# Mutating a nanobody against a Ferrimonas YcfL family protein

The binder covers a patch of strands, flanked by loops and a short helix, on a YcfL family protein from Ferrimonas. This surface mixes nonpolar side chains with acidic residues and exposed backbone. The binder is a nanobody (VHH) of 116 residues. All structures and effects on binding described here are computed predictions, not laboratory measurements.

Target sequence: MRALILGLLLVIGGCSSQTAGIAVRSDTTEVRVDSYAVADDITLAEVKQRNVGGMLQGSALIISTTSTDRYWQYKFTFFDVEGFPIEVDSSNWVPLNLHGGEQRALQATANNAGAISFELVVRPATDE

Starting nanobody: EVQLVESGGGQVETGGSLRLSCQASGSIFSIIHLAWFRQRPGKEREFVATIKWSSGSTTYGSSVKGRFTISRDNAKSTVYLQMNSLKPEDTAVYYCYAYSSTYQSWGQGTQVTVSS

Predicted complex (target, then binder):
Amino acid sequence: MRALILGLLLVIGGCSSQTAGIAVRSDTTEVRVDSYAVADDITLAEVKQRNVGGMLQGSALIISTTSTDRYWQYKFTFFDVEGFPIEVDSSNWVPLNLHGGEQRALQATANNAGAISFELVVRPATDE
Amino acid sequence: EVQLVESGGGQVETGGSLRLSCQASGSIFSIIHLAWFRQRPGKEREFVATIKWSSGSTTYGSSVKGRFTISRDNAKSTVYLQMNSLKPEDTAVYYCYAYSSTYQSWGQGTQVTVSS
Repeated sequence: MRALILGLLLVIGGCSSQTAGIAVRSDTTEVRVDSYAVADDITLAEVKQRNVGGMLQGSALIISTTSTDRYWQYKFTFFDVEGFPIEVDSSNWVPLNLHGGEQRALQATANNAGAISFELVVRPATDE
Repeated sequence: EVQLVESGGGQVETGGSLRLSCQASGSIFSIIHLAWFRQRPGKEREFVATIKWSSGSTTYGSSVKGRFTISRDNAKSTVYLQMNSLKPEDTAVYYCYAYSSTYQSWGQGTQVTVSS
């Protein structure tokens, strides 16, 4: 049979590229780039964590590398010692408006003392 | 994966100029942005300037805009920071930073001291 049928099967999941962005984690220096357009328009640096009052606080510095205003959203997700996400249902996307060239510190504090690391995801805002 | 070596730091009078260099080596084609950051005494590291590796487009922090210029020489895999009209507040360790598609990389830093 011809390869045309196989091409049709690859479309069943639909592309999720509309959620594409970039992600960093506090427990590695690796960067996940799901969208090079997003990675071209922002830089993340100073990915750090510390304990504040017995809870993990995560932070990162975001820089808009564009000349115009852009609308983003970001989310912190915290993980326990076994790598399982904590507080998933209370973790929300936070809107973030950045002027061209703007630097801003992003931070969040875990509500669970079991948190030992985090992931920060940044993606374009959609109709928000 | 990308190695960065800064040079050009030193001591200079208020109102003077200094030019920093940052040479990149390794997986340089993975670089998206090269940037300068600085850490002033007792302060957190802060953004100074960035340049997109492919296009050469630049972005500056508000405290240095109009006084500092970031530029590149792709043939030498080198990024420069021209610092003019220096103030004592510019005294800091200046770090080169590479943001790549897989890793973030920092240089060792170079000290700039602006005397009054």

Numbering runs sequentially along each chain, not by an antibody scheme. At the start, binder Ile32 and His33 in CDR1 and Lys52 in CDR2 meet the target's helix, around Tyr36 to Asp41. CDR3 reaches from the target strand carrying Thr43 to the loop carrying Val31. In the binder's framework, Phe37 and Phe47 cover target Ile63, while Glu44 and Arg45 form salt bridges with target Lys48 and Glu46, respectively. Each trial is made from and compared with the baseline, the best design so far.

## Trial 1: Y99D

The Y99D variant probably binds much more strongly than the starting design. In CDR3, Tyr99 lies against target Val31, Ala39 and Thr43. Aspartate gives up that packing for a hydrogen bond to Thr43. Binder Tyr97 also gains a hydrogen bond to Thr43, and binder His33 trades its bond to the target's Ala39 backbone for one to Thr65.

One inference is that tyrosine fits awkwardly here, and that removing it lets its neighbours settle against the strand. Y99D enters the baseline.

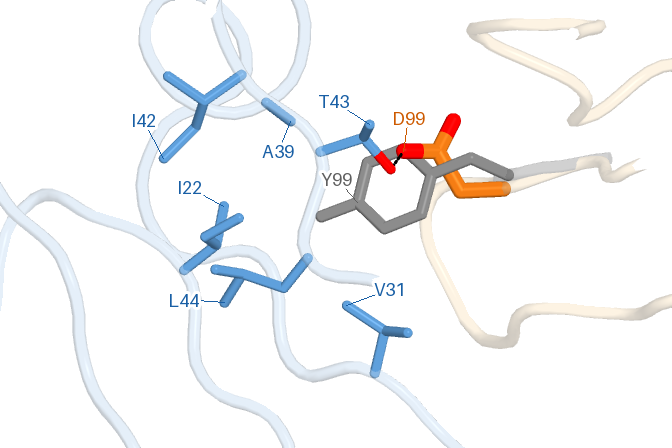
Y99D is shown with the old side chain in gray, the new one in orange, and target residues including Val31, Ala39 and Thr43 in blue. Only one of the repeated predictions is pictured each time, with dashes for its possible hydrogen bonds; only those that persist from model to model count as bonds in the text.

## Trial 2: T102R and Q104E

There is reason to expect that T102R with Q104E makes binding neither stronger nor weaker. CDR3 position 102 keeps its main-chain hydrogen bond with target Val31, an interaction that needs no particular side chain. Gln104 bonds through its backbone to target Thr29 and rests on Val31, whereas glutamate only grazes the target from Leu44 to Val47. New contacts elsewhere, such as binder Phe47 against target Gly101, may offset that loss. Neither mutation is kept.

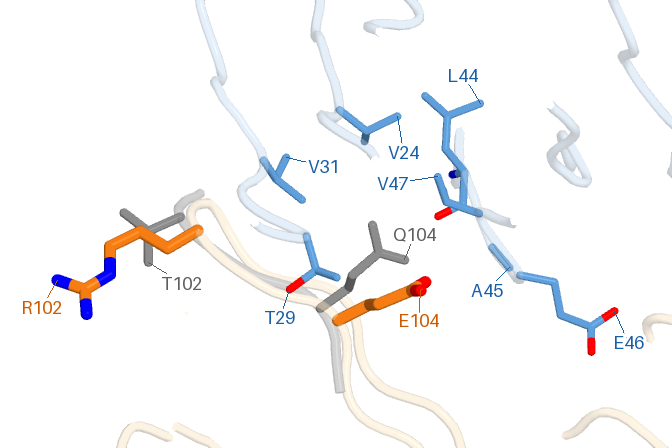
Q104E and T102R are shown with target Thr29, Val31 and Leu44 through Val47.

## Trial 3: K52R

Assessed for binding to the target, K52R is predicted to fall far below the baseline. Lys52 in CDR2 forms salt bridges with target Asp40 and Asp41 and donates hydrogen bonds to the backbone of Asp40 and Thr65. Arginine retains the Asp41 bridge and the Asp40 backbone bond, but loses the Asp40 bridge and its contact with Thr65.

Since the charge is unchanged, geometry is the likely cause. Lysine's compact ammonium group may fit among these oxygens better than a broad, flat guanidinium. Lys52 stays.

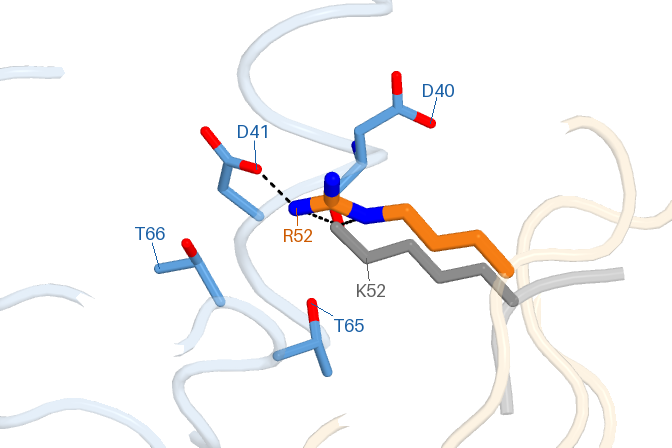
K52R is shown beside target Asp40, Asp41, Thr65 and Thr66.

## Trial 4: K52R and Y97S

Should K52R and Y97S be adopted, the target is expected to be held far more weakly. In the baseline, CDR3 Tyr97 lies across target Thr43 and Ala45, hydrogen bonding to Thr43 and the Leu44 backbone. Serine is probably too short to do the same, but the variant cannot be placed reliably, so its contacts are unknown. K52R is already costly alone, which leaves the share of Y97S unresolved. Both are dropped.

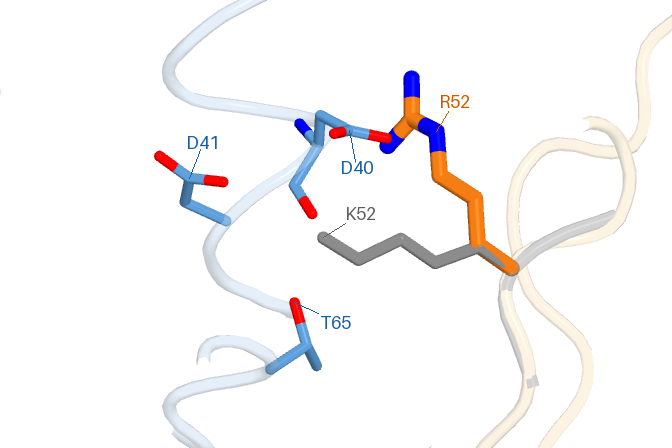
K52R is shown near target Asp40, Asp41 and Thr65, with the variant laid onto the earlier design's pose.

## Trial 5: I32T

With I32T, predicted affinity is greatly diminished. Ile32 in CDR1 makes a nonpolar contact with Ala39 on the target's helix. Threonine is smaller and carries a hydroxyl, which may suit that spot poorly. No trustworthy arrangement of the complex emerges, so contacts cannot confirm this. The baseline keeps Ile32.

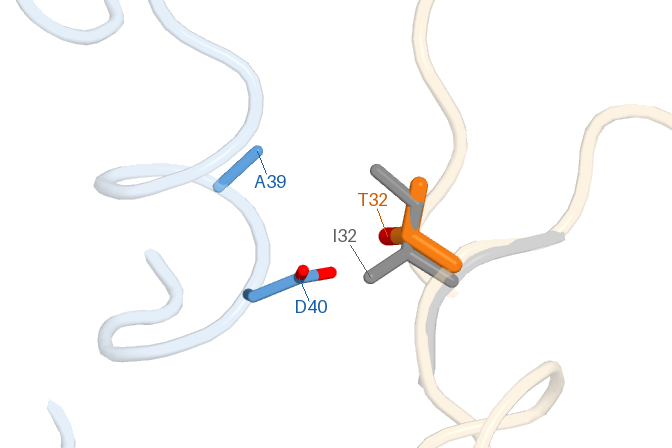
I32T is shown with target Ala39 and Asp40.

## Trial 6: T59N

The computed verdict on T59N is that it strongly destabilizes binding. Thr59 in CDR2 sits against target Thr65 and hydrogen bonds to its backbone. Asparagine keeps that bond, adds one to the target's Thr66 backbone, and shifts its packing from Thr65 to Gly101. These contacts do not explain so large a loss, and they show that an added hydrogen bond is no guarantee of improvement. T59N is set aside.

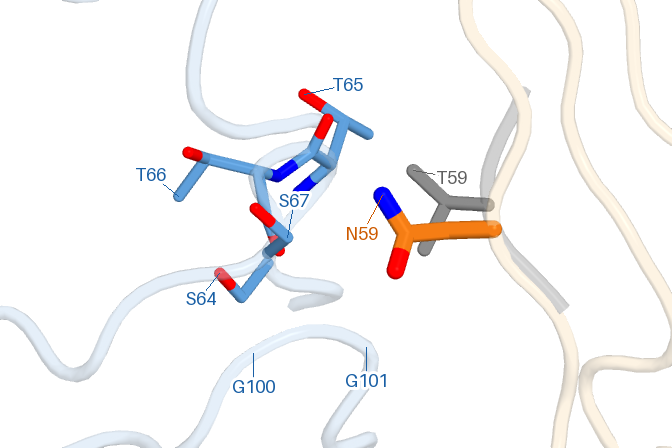
T59N is shown with target Ser64 through Ser67, Gly100 and Gly101.

## Trial 7: T59A

The T59A variant is likely to bind about as strongly as the baseline. Alanine still touches target Thr65, although both it and binder Lys52 now lack a hydrogen bond to that residue's backbone. The threonine hydroxyl therefore seems dispensable. Taken with T59N, this suggests that a small side chain fitting against Thr65 matters more than hydrogen bonding here. Thr59 remains.

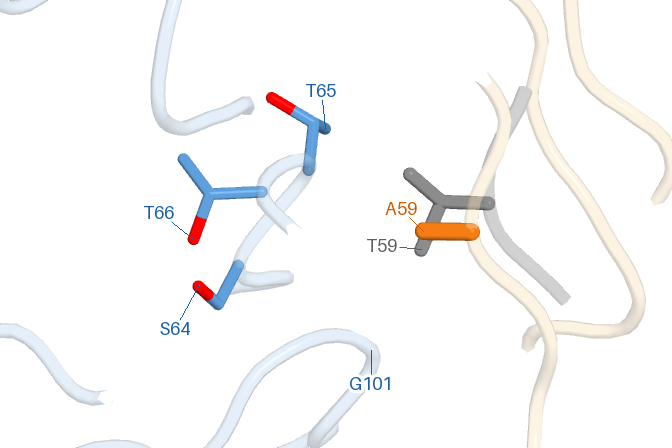
T59A is shown next to target Ser64, Thr65, Thr66 and Gly101.

## Trial 8: Y97D

Y97D can be expected to make binding much weaker. It removes the ring that covers target Thr43 and Ala45, along with the hydroxyl available to bond with Thr43 and the Leu44 backbone. The modelled placement is too uncertain to reveal new contacts. Plausibly, a short, charged side chain can neither span the strand nor tolerate burial against it. Tyr97 is retained.

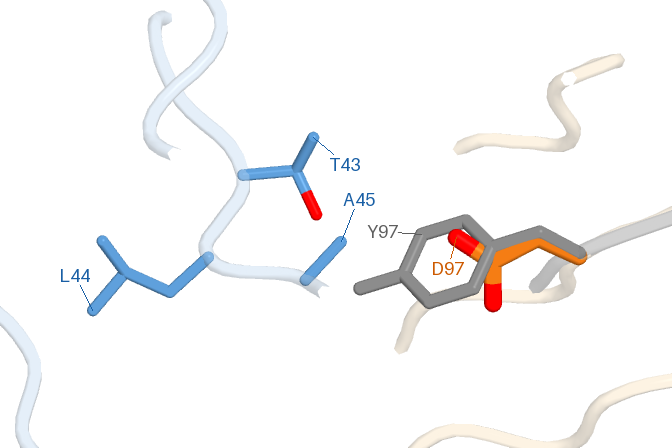
Y97D is shown with target Thr43, Leu44 and Ala45, with the variant superimposed on the earlier design's pose.

## Trial 9: S57G and Y103K

When binding is modelled for S57G with Y103K, it comes out stronger than for the baseline. Position 57 in CDR2 has no persistent target contact as either serine or glycine. In CDR3, Tyr103 skims the target loop from Thr29 to Val31, and lysine does likewise while also brushing Thr28. Elsewhere, binder His33 and Asp99 make new contacts with target Thr43, while binder Phe37 leaves target Ile63.

Lysine may complement the negative charge of target Glu30, and glycine may relax the CDR2 turn, but neither effect is isolated. Both mutations join the baseline.

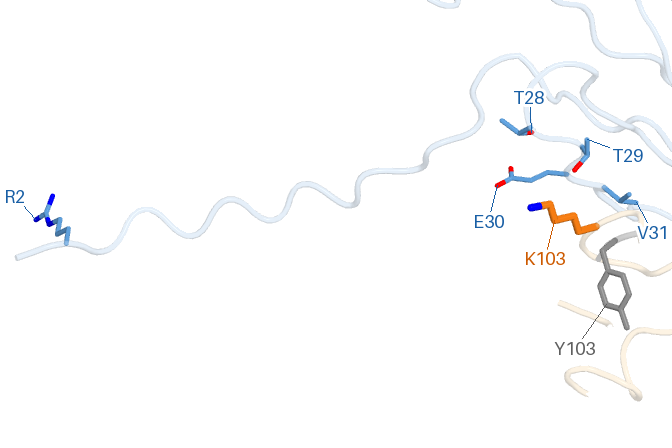
Y103K is shown with target Arg2 and Thr28 through Val31.

## Trial 10: D99F

With D99F in place, the nanobody is predicted to hold the target more tightly. In the current baseline, Asp99 simply rests against target Thr43. Phenylalanine instead reaches target Ile22, Val31 and Leu44, a hydrophobic cluster well suited to a nonpolar ring. Binder His33 now bonds to the backbone of target Ala39 and Ile42, and binder Lys103 settles against target Glu30.

Size alone thus seems not to have been the original tyrosine's problem. Its hydroxyl may keep the ring out of this cluster, although the two rings are tested in different backgrounds. D99F is carried forward.

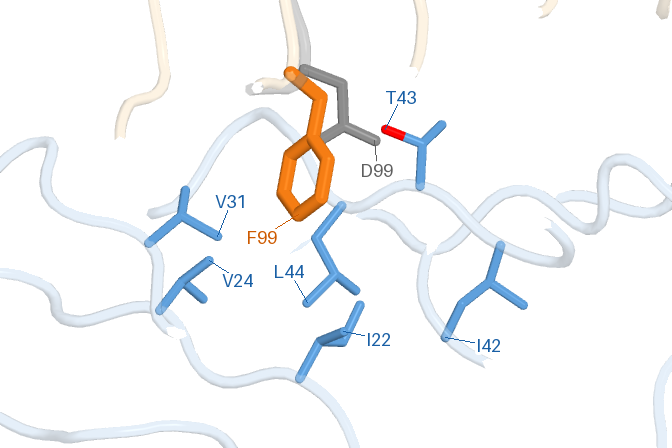
D99F is shown among target residues including Ile22, Val31, Thr43 and Leu44.

## Trial 11: H33W

For H33W, computed affinity is sharply reduced. His33 in CDR1 nestles among target Asp40, Thr43 and Thr65 while bonding to the Ala39 and Ile42 backbone. Tryptophan loses the Ile42 bond and the Asp40 contact. Binder Lys52 also loses its hydrogen bonds to the backbone of target Asp40 and Thr65, suggesting that the larger ring disturbs a closely fitted polar network. His33 stays.

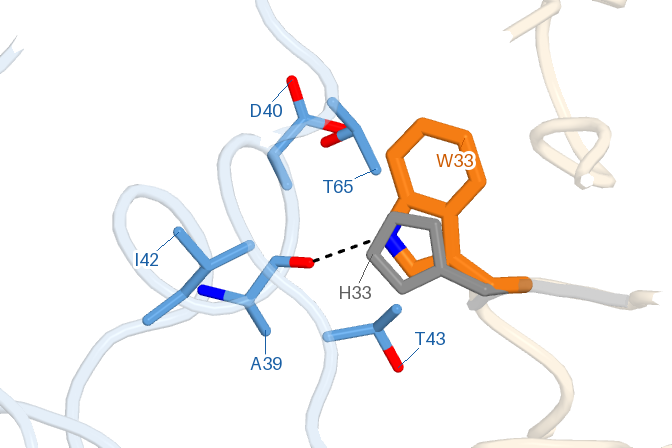
H33W is shown with target Ala39, Asp40, Ile42, Thr43 and Thr65.

## Trial 12: F99V and S101I

The prediction for F99V with S101I is that the pair destabilizes binding. Val99 falls short of target Ile22 and Val31 and makes only glancing contact with Thr43 and Leu44. Further along CDR3, position 101 meets target Tyr36 as either serine or isoleucine. Withdrawal from the hydrophobic cluster is a plausible cause, but the mutations are not tested separately. Neither is kept.

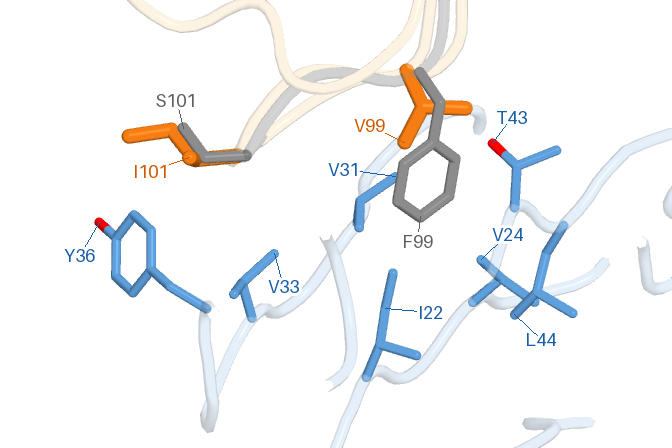
F99V and S101I are shown with target residues including Ile22, Val31, Tyr36 and Leu44.

## Trial 13: K52S and Y97V

The variant carrying K52S and Y97V probably binds far less strongly. Ser52 hydrogen bonds to target Asp40, but lacks lysine's salt bridge and its reach to Thr65. Val97 makes no lasting contact, where tyrosine engages target Leu44 and Ala45. Binder Phe99 spreads onto target Thr43 and Ala45, apparently without making up the difference. Either shortened side chain could account for the loss, and the baseline is unchanged.

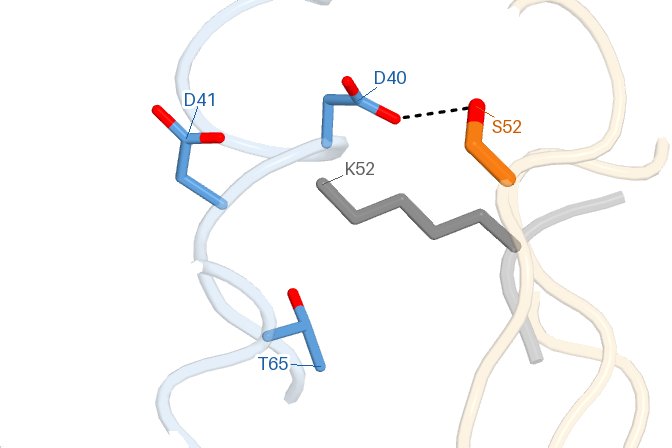
K52S is shown beside target Asp40, Asp41 and Thr65.

## Trial 14: Q104W

The expectation for Q104W is that binding stays about the same. Tryptophan preserves glutamine's main-chain hydrogen bond with target Thr29 and its contact with Val31, and also leans on Thr29. The extra surface brings no evident gain, suggesting that this part of CDR3 has room for bulk but little need of it. Gln104 remains.

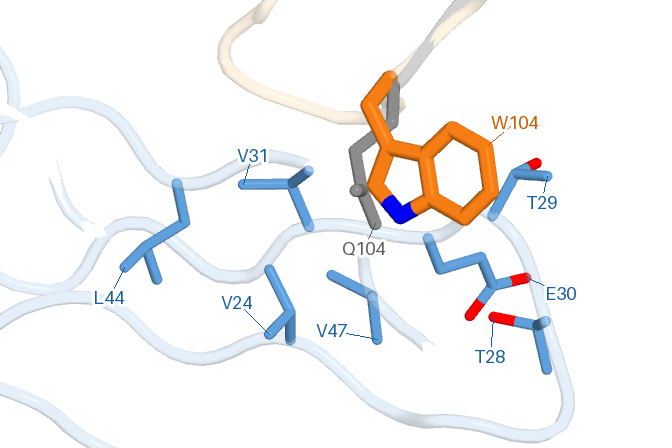
Q104W is shown with target residues including Val24, Thr29, Val31 and Val47.

## Trial 15: I32K and Y97G

Evaluated against the baseline, I32K with Y97G is predicted to bind far more weakly. Binder Ile32 contacts target Tyr36 and Ala39, and lysine brings a charge to that largely nonpolar spot. Glycine at 97 removes the whole side chain that engages target Leu44 and Ala45. The variant has no dependable binding geometry to inspect, but the result agrees with the earlier single mutations at both positions. Both are discarded.

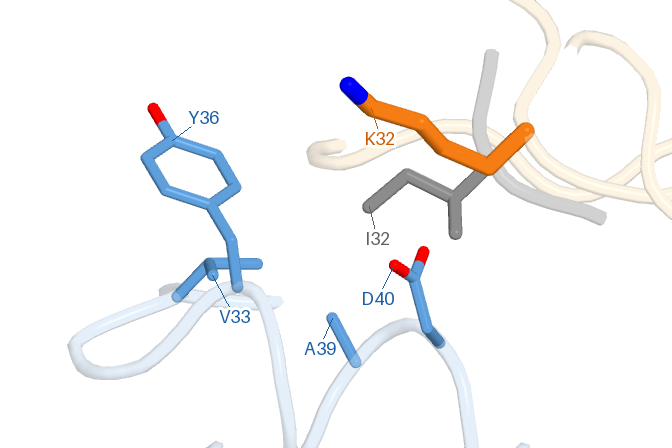
I32K is shown with target Val33, Tyr36, Ala39 and Asp40.

## Trial 16: Y97L and T102R

If Y97L and T102R are adopted, the modelled hold on the target becomes much weaker. Leu97 only brushes target Thr43 and Ala45, and its side chain cannot replace tyrosine's hydrogen bond to Leu44. Arg102 keeps the backbone pairing with target Val31, while binder Lys52 loses touch with target Thr65.

Because T102R appears in a neutral pair in trial 2, suspicion falls on Y97L, though it is not isolated. The baseline takes neither.

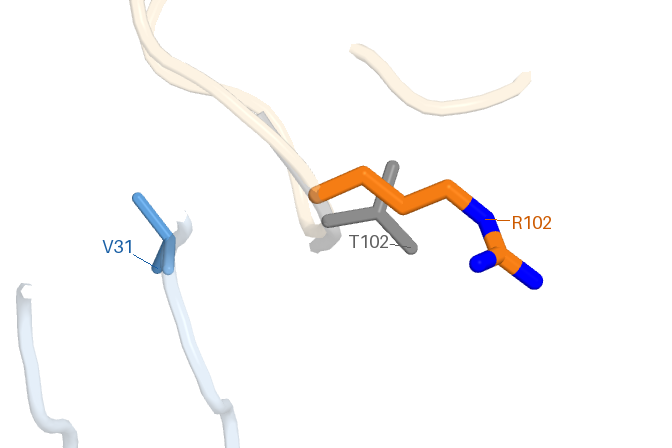
T102R is shown next to target Val31.

## Trial 17: T102V

With T102V, predicted affinity is essentially retained. Valine resembles threonine in shape and makes the same main-chain hydrogen bond with target Val31. Binder Lys103 loses its packing against target Glu30 at no apparent cost. Threonine, arginine and valine all support the Val31 bond, so position 102 seems to work through its backbone. Thr102 stays.

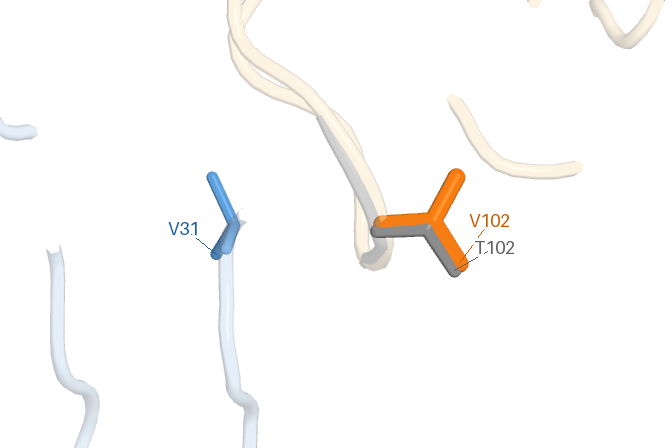
T102V is shown with target Val31.

## Trial 18: I32L and Q104L

The computed verdict on I32L with Q104L is neutral for binding. Leu32 keeps contact with target Tyr36 but not Ala39. Leu104 preserves the backbone bond with target Thr29 and extends its packing from Val31 to Val24, Thr29 and Val47. Both mutations may be harmless, or a loss at one position may cancel a gain at the other. Neither is carried forward.

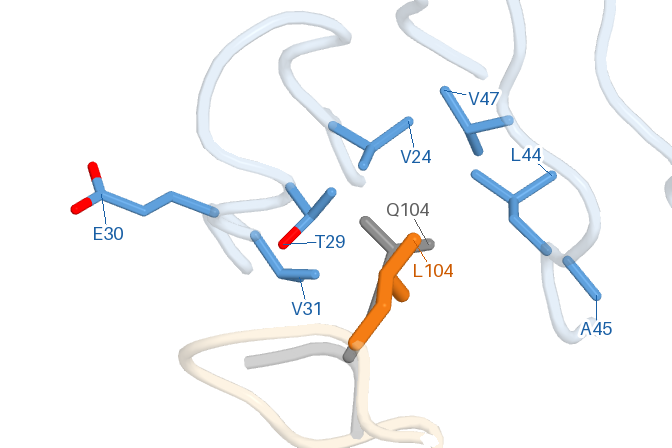
Q104L is shown among target residues including Val24, Thr29, Val31 and Val47.

## The final design

The best design is the one from trial 10. It differs from the start by S57G, Y99F (reached through aspartate) and Y103K. It is predicted to bind far more strongly than the starting nanobody, and its interface is modelled with confidence.

Final sequence: EVQLVESGGGQVETGGSLRLSCQASGSIFSIIHLAWFRQRPGKEREFVATIKWSSGGTTYGSSVKGRFTISRDNAKSTVYLQMNSLKPEDTAVYYCYAFSSTKQSWGQGTQVTVSS

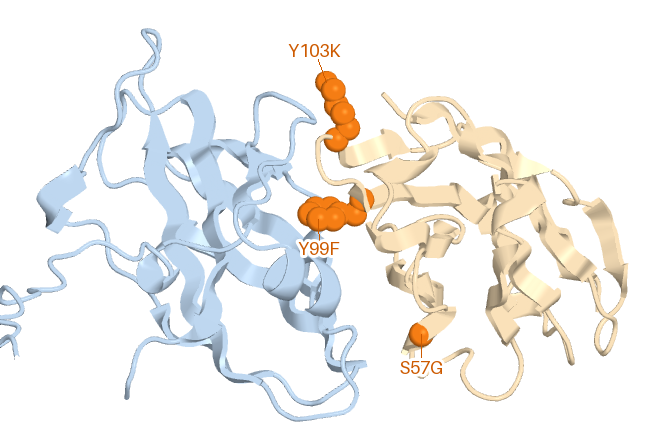
The whole final complex is shown with the target in pale blue, the binder in pale orange, and the side chains that differ from the start as orange spheres.

## What this target wants from a binder

At the target's strands, the predictions favor two aromatic binder residues with different jobs. Phe99 puts a nonpolar ring against target Ile22, Val31 and Leu44. Tyr97 covers target Ala45 and hydrogen bonds to the Leu44 backbone, and every variant lacking it fares much worse.

At the helix, they favor binder Lys52 for the charge of target Asp40 and nearby backbone oxygens, binder His33 for compact hydrogen bonding, and an aliphatic residue at binder position 32 beside target Tyr36 and Ala39. Binder position 59 appears best kept small, as threonine or alanine. Gly57 and Lys103 are favored as a pair.

Binder positions 102 and 104 pair with the target loop through their backbones and accept varied side chains. The framework's aromatic contacts and salt bridges are present in the final model, but are untested by mutation.

The predictions argue against arginine at binder position 52, tryptophan at 33, asparagine at 59, polar residues at 32 and smaller residues at 97. On this surface, precise fit appears to count for more than conserved charge or added contacts.